Swaps in an antibody Fv against an Acinetobacter phosphohistidine phosphatase

Target, phosphohistidine phosphatase from Acinetobacter (possibly a single domain): MPNKKRLSVGDPVVYQNDLYPAYHNIGVVTEVSTNTLQVLWDKEQQPRIERLDRVRKAKANEVQAQCRIL

Starting Fv, with heavy (HC) and light (LC) chains each numbered sequentially: VH: QVQLVQSGAEVKKPGASVKVSCKASGYTSNKYIINWVRQATGQGLEWMGGMIVILGLPGYAQKFQGRVTMTTNTAISTAYMELSSLRSEDTAVYYCVRRPLFLGDPGGEGDLQPWGQGTLVTVSS VL: QSVLTQPPSASGTPGQRVTISCSGSSSDVGDLAISWYQQLPGTAPKLLIYSNNKRASGVPDRFSGSKSGTSASLAIGGLQSEDEADYYCAAWPDDSNISWVFGGGTRLTVL

Modelled complex:
């Protein structure tokens, strides 16, 4: 089994480092499905559906800064 | 403009449970984390746990795991903390305090504010 | 192990500047965003500083925060008798959304 990072409801997330180079908002996972999840992104009103492989769990320093750090 | 108002003081015997309420007044959203912090007389602040309100998802400090339950009723803007199997060392003032889910949200200027007024729980035989 | 250490007491005279330190038990304090709280006797804590150095609304500018390496500091300039209180640093110590830690507190006496 690949050692995939598992995401749970409530986890802080950011986009993978190679995606959306100008978008550094942090989000919170609101729902997890097999290959997708819903994320409520900072400054947005509604969760968005995201592919599981496009996001990652935010690191401790990103949670503290409340943004993605490349 | 949000104020947090907690239930009144309680006197309990060892082995009992206590449930403290914390009602928000003024404009509220569900995009916050409600935290519970206690303080024994003459002692420091101790974080007990928190809840991501939009998810109904609690997280508890390891020390309280198994004895504490945190819930919310969002229809009445009220959070609850229940501590079971009380002992004399649980005598403390219990505070609710909120933190915005994101720093960019309205009212997100700081980490922990506002604080409730505190609820004294006295555990004695 | 995220433990925030503060001196148990501090003192100063009116008009002077006092600093209160907050240091972690490991190098990961450098990654933490530190906040500071004032607790006057018999009252709930009040937020003074968030994100290391940002003053909360309504906090006088004689209160300032800073962080360098693994240590954070609260500075109180122009010390006044009403500043006599307990002061706590706090941080969000891990990569979850909901964990929190406080320093042990510093009792400031104004002579």

All structures and changes in binding described here were computed, not measured.

Design 1. The swap HC p.Ile54Leu changed a CDR-H2 residue that only grazed Leu40, on a strand of the target. Predicted binding was essentially unchanged, and the starting Fv remained the incumbent. Leucine made the same glancing contact, probably because moving a branch point adds neither bulk nor much reach.

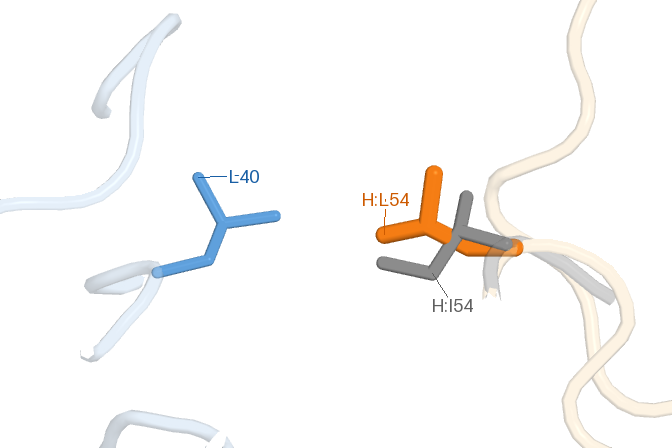
HC p.Ile54Leu beside target Leu40, with the old side chain gray, the new one orange and the target blue. Each close-up shows one of several predicted models, with close polar atoms joined by dashes; the text goes by what most predictions agree on, which may be fewer bonds.

Design 2. In CDR-H3, HC Leu103 rested against Gln66 in a target loop, and HC p.Leu103Phe replaced it with an aromatic residue. The design was predicted to bind more tightly and became the incumbent. Phenylalanine kept the same partner. Its broad, flat ring may have covered the glutamine more fully than leucine's branched tip could.

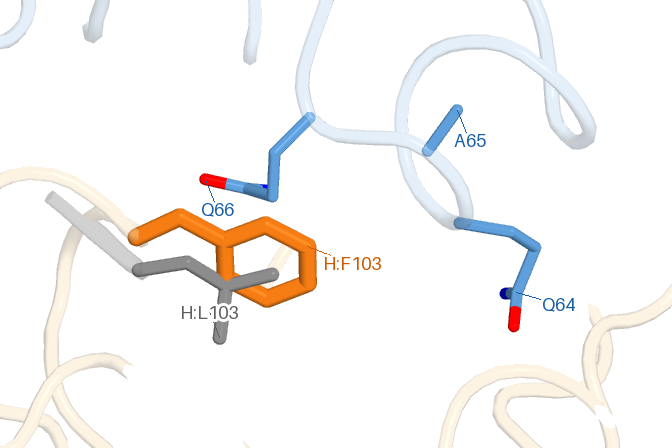
HC p.Leu103Phe with target Gln64, Ala65 and Gln66.

Design 3. LC p.Asp28Gln removed a negative charge from a CDR-L1 position with no stable target contact. It came out level in the prediction and was not kept. Glutamine found no partner either. Elsewhere, HC Ile52 settled against target Gly10 and LC Asp95 against target Lys59, but these added contacts brought no evident benefit.

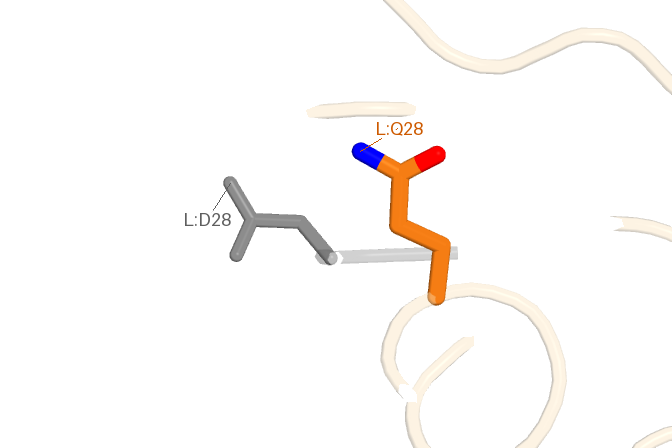
LC p.Asp28Gln, with no target residue near enough to draw.

Design 4. The neighboring LC Val29 also lacked a lasting contact with the target, and LC p.Val29Ser made it smaller and polar. This swap was expected to enhance affinity, so it joined HC Phe103 in the incumbent. Serine made no steady contact either, leaving the gain unexplained by the interface. An indirect effect on the shape of CDR-L1 was one possibility.

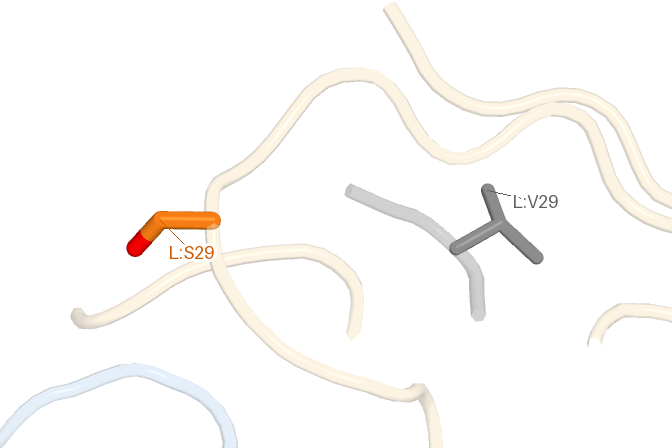
LC p.Val29Ser, with the old binder overlaid on the new pose and no target residue within drawing range.

Design 5. LC p.Ala33Gly removed the methyl group from a CDR-L1 residue that lay against Gln64, in a target helix, and hydrogen-bonded to it through the backbone. The design came out far behind in the prediction and was dropped. Glycine only brushed target Gln64. Backbone hydrogen bonds from LC Trp92 to that glutamine and from HC Gly104 to target Asp42 also vanished, as did the packing of HC Phe102 on target Trp41. Glycine allows a backbone much more freedom, so a looser loop may have unsettled contacts well beyond its own.

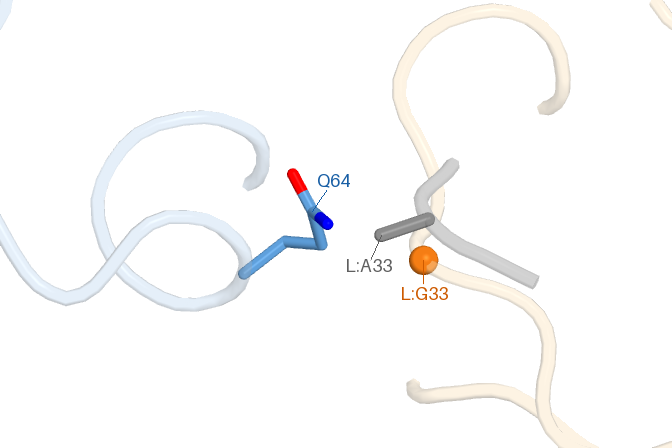
LC p.Ala33Gly next to target Gln64.

Design 6. LC Asp95, in CDR-L3, formed a salt bridge with target Lys57 and packed against target Ala60. LC p.Asp95Thr substituted a neutral, branched side chain. Binding was predicted to be much weaker, and the incumbent stood. No reliable pose emerged, so the new contacts could not be read. Losing the negative charge beside a lysine was a plausible cause, though threonine's shape might also have disturbed the loop.

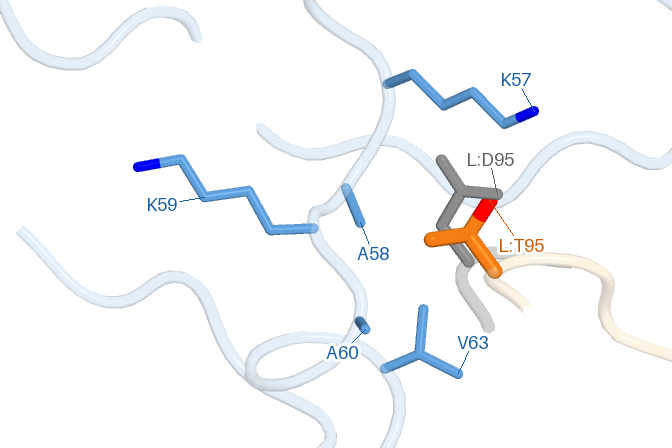
LC p.Asp95Thr with target Lys57, Ala58, Lys59, Ala60 and Val63.

Design 7. HC p.Phe103Leu returned leucine to the position that lay on target Gln66, this time with LC Ser29 present. The design was predicted to bind worse, so phenylalanine stayed. Leucine still touched the glutamine, but HC Phe102 lost its packing on target Val28 and HC Gly104 lost its backbone hydrogen bond to target Asp42. The ring had now been favored in two backgrounds, perhaps partly because it helped seat its CDR-H3 neighbors.

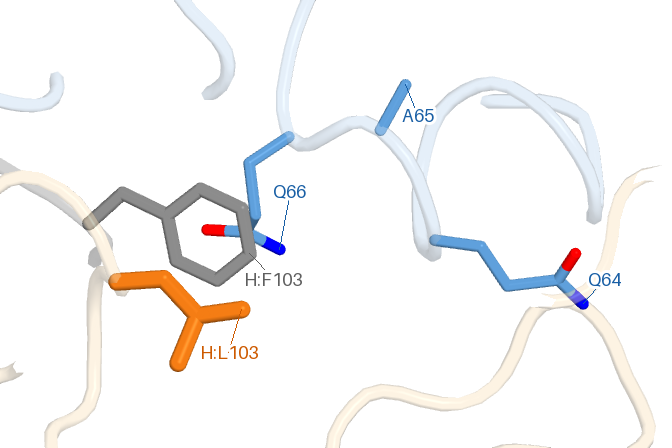
HC p.Phe103Leu with target Gln64, Ala65 and Gln66.

Design 8. In CDR-L3, LC Asn97 hydrogen-bonded to the backbone of target Gly10 and leaned on target Pro12. LC p.Asn97Leu exchanged its amide for a hydrocarbon of similar size. The design came out ahead in the prediction and took over as the incumbent. Leucine packed on both Pro12 and Val28 of the target, suggesting that covering this nonpolar patch was worth more than a hydrogen bond that water could also supply.

Other contacts shifted too. HC Lys31 came to lie on target Leu40, and HC Phe103 gained a backbone hydrogen bond to target Gln66. HC Phe102 left target Leu40 and Trp41, and LC Ala33 lost its hydrogen bond to target Gln64.

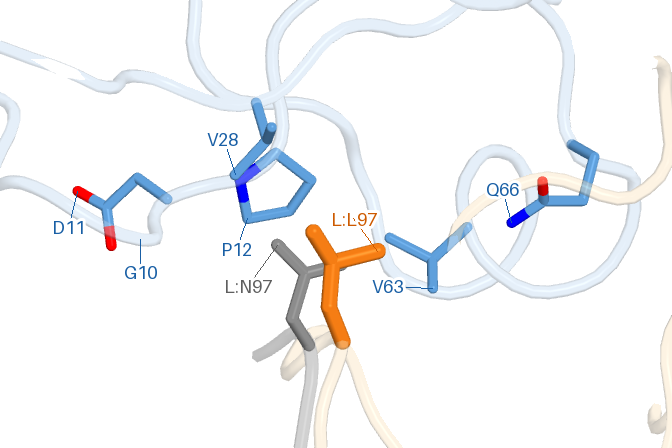
LC p.Asn97Leu among target Gly10, Asp11, Pro12, Val28, Val63 and Gln66.

Design 9. LC p.Ala33Thr enlarged a residue that by now only skimmed target Gln64. No appreciable change in affinity was expected, and alanine was retained. Threonine touched the glutamine just as lightly, while HC Asp105 no longer sat close to the like charge of target Asp42. Together with design 5, this suggested that LC position 33 benefited from having a side chain to restrain the backbone, with little to gain from threonine's extra bulk.

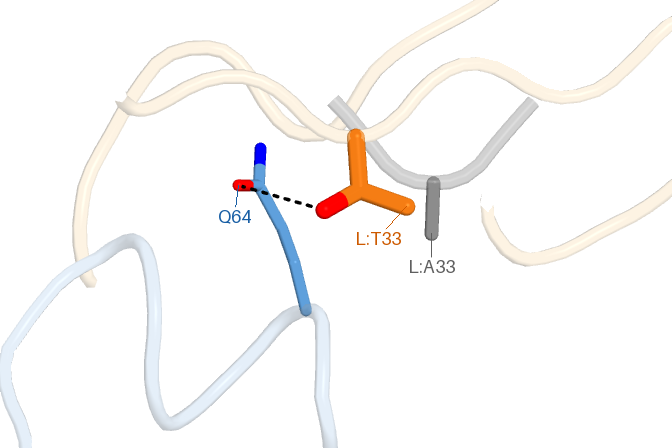
LC p.Ala33Thr next to target Gln64.

Design 10. HC Asp105, in CDR-H3, lay near target Asp42, placing two negative charges together. HC p.Asp105Pro removed one of them and constrained the backbone. The design was predicted to bind about as well as the incumbent and was set aside. Proline made slight contact with target Lys43. New hydrogen bonds joined HC Lys31 to the backbone of target Gln45 and LC Ser2 to target Gln64, and HC Phe102 regained target Trp41. However, the salt bridge from LC Asp95 to target Lys57 disappeared, along with backbone hydrogen bonds from HC Phe103 to target Gln66 and LC Trp92 to target Gln64. Any relief from repulsion may have been offset in this exchange.

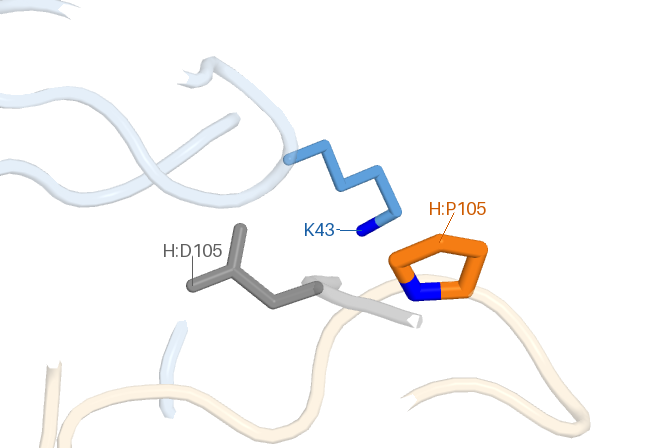
HC p.Asp105Pro near target Lys43, with the old binder overlaid on the new pose.

Design 11. LC p.Asp95Phe put a large ring in place of the aspartate that paired with target Lys57 and touched target Ala60. The swap was expected to reduce affinity sharply and was discarded. Phenylalanine packed on both residues but could not form a salt bridge. LC Trp92 also lost its backbone hydrogen bond to target Gln64 and its packing on target Gln66. Since two very different neutral residues had fared badly, aspartate's charge probably mattered. Yet design 10 had lost the bridge without a net penalty, so aspartate may also have helped shape CDR-L3.

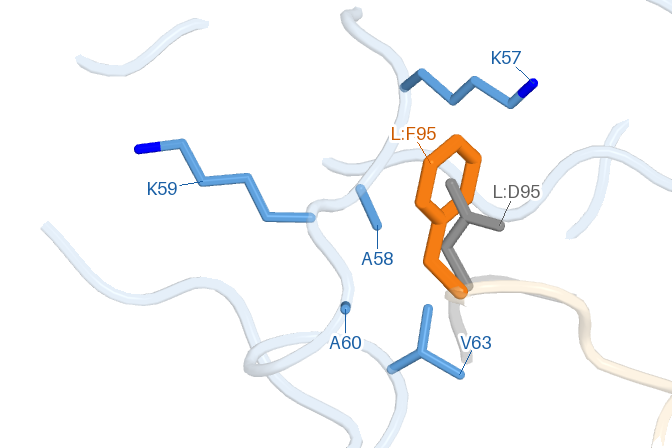
LC p.Asp95Phe with target Lys57, Ala58, Lys59, Ala60 and Val63.

Design 12. LC p.Asp28Arg reversed the charge of a CDR-L1 residue that still had no regular partner on the target. The prediction placed it about even with the incumbent, which was kept. Arginine formed no stable contact, although LC Leu32 gained packing on target Gln64. Negative, neutral and positive residues had all performed similarly here, consistent with a position outside the interface.

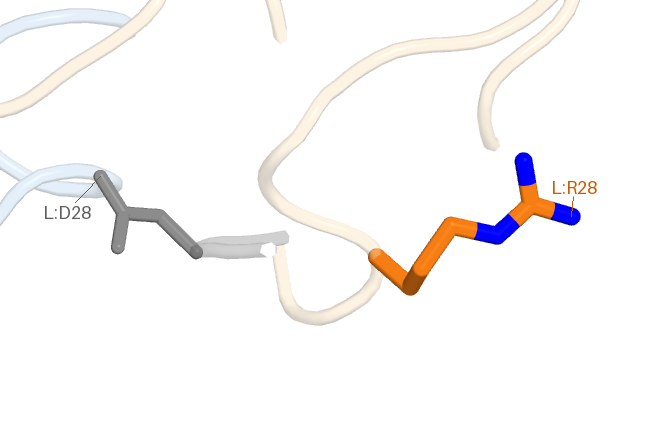
LC p.Asp28Arg, with the old binder overlaid on the new pose and no target residue close enough to show.

Design 13. HC Leu55, in CDR-H2, nestled against target Val9 and Thr30, and HC p.Leu55Gly deleted its side chain. This design was predicted to bind far more weakly, so leucine remained. The modelled pose was too uncertain to interpret. Leucine had probably served as a hydrophobic anchor, although added loop flexibility could also have contributed to the loss.

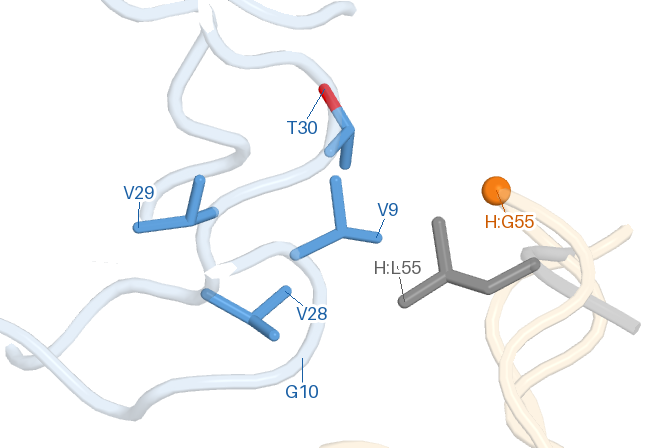
HC p.Leu55Gly with target Val9, Gly10, Val28, Val29 and Thr30.

Design 14. LC p.Trp92Asp placed a small acidic residue in CDR-L3, where tryptophan had covered target Val63 and Gln66 and made a backbone hydrogen bond to target Gln64. It came out behind in the prediction and was not carried forward. Aspartate preserved the hydrogen bond and packed on Gln64, but gave up the other two target residues. HC Phe102 regained target Leu40. The penalty likely reflected the loss of the broad indole surface, which a short, charged side chain could not replace.

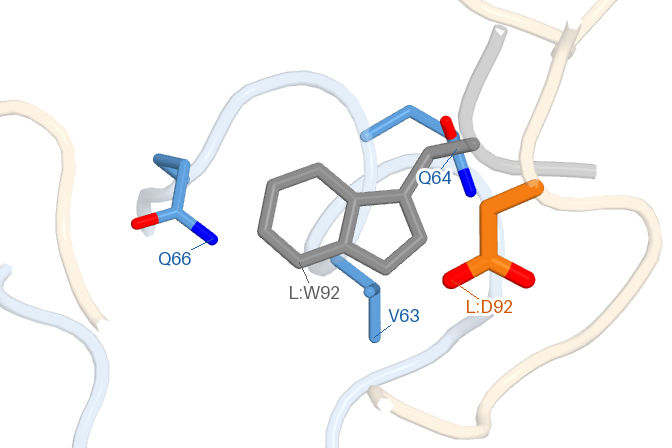
LC p.Trp92Asp with target Val63, Gln64 and Gln66.

Design 15. Two swaps were made together: HC p.Ile54Phe, where isoleucine grazed target Leu40, and LC p.Leu32Phe, where leucine lightly touched target Gln64. The pair was predicted to bind better, and both entered the incumbent. HC Phe54 packed on target Thr30 and Leu40, and LC Phe32 on target Gln64. LC Ala33 and LC Pro93 gained backbone hydrogen bonds to that glutamine, and HC Lys31 moved its hydrogen bond from the backbone of target Glu44 to that of Gln45. HC Asp105 was no longer near target Asp42, while HC Phe103 stopped packing on target Gln66. The larger rings may have closed gaps, which leucine had not done at HC position 54 in design 1. Neither swap was tried alone, so the credit could not be divided.

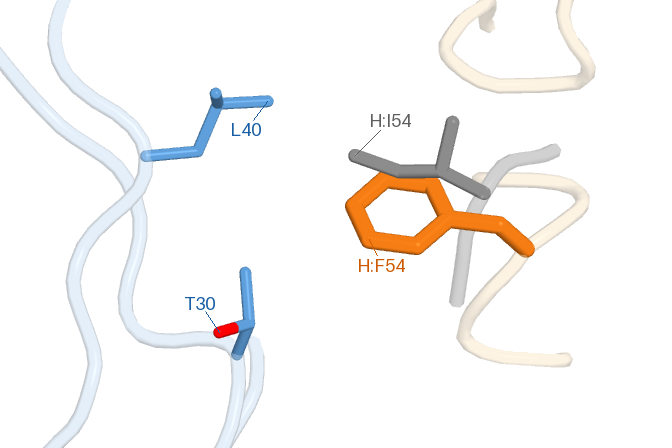
HC p.Ile54Phe with target Thr30 and Leu40.

Design 15 was the best overall. It carried HC p.Ile54Phe, HC p.Leu103Phe, LC p.Val29Ser, LC p.Leu32Phe and LC p.Asn97Leu, and was predicted to bind far more tightly than the starting Fv, with a confidently modelled interface.

Final sequence: VH: QVQLVQSGAEVKKPGASVKVSCKASGYTSNKYIINWVRQATGQGLEWMGGMIVFLGLPGYAQKFQGRVTMTTNTAISTAYMELSSLRSEDTAVYYCVRRPLFFGDPGGEGDLQPWGQGTLVTVSS VL: QSVLTQPPSASGTPGQRVTISCSGSSSDSGDFAISWYQQLPGTAPKLLIYSNNKRASGVPDRFSGSKSGTSASLAIGGLQSEDEADYYCAAWPDDSLISWVFGGGTRLTVL

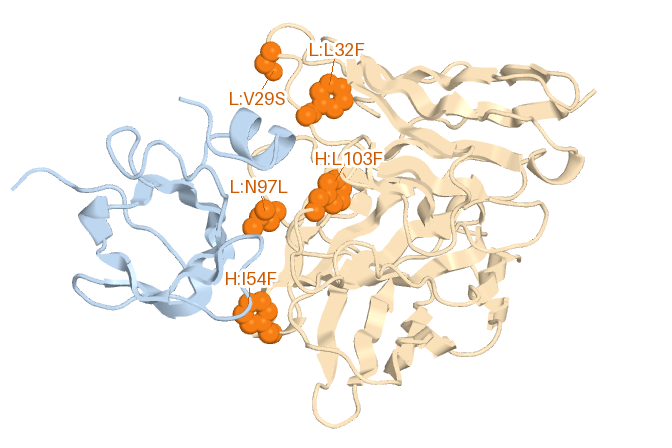
The whole final complex, with the target pale blue, the binder pale orange and side chains differing from the start as orange spheres.

Against this target, the predictions favored hydrophobic cover of the strand region: leucine at HC 55 on target Val9 and Thr30, and leucine at LC 97 on target Pro12 and Val28. HC Phe102 lay across target Ile26, Gly27, Val28 and Asp42, though it was never varied. Around target Val63, Gln64 and Gln66, they favored aromatic residues at LC 92 and HC 103, accompanied by backbone hydrogen bonds to the glutamines. Phenylalanines at HC 54 and LC 32 were favored as a pair.

LC 95 did best as aspartate, although its salt bridge was absent from the final model. LC 33 suited alanine or threonine, and serine was preferred to valine at LC 29 for unclear reasons. The swaps tried at LC 28 and HC 105 made little difference. The predictions argued against glycine at HC 55 or LC 33, threonine or phenylalanine at LC 95, and trading the ring at LC 92 for a small acid.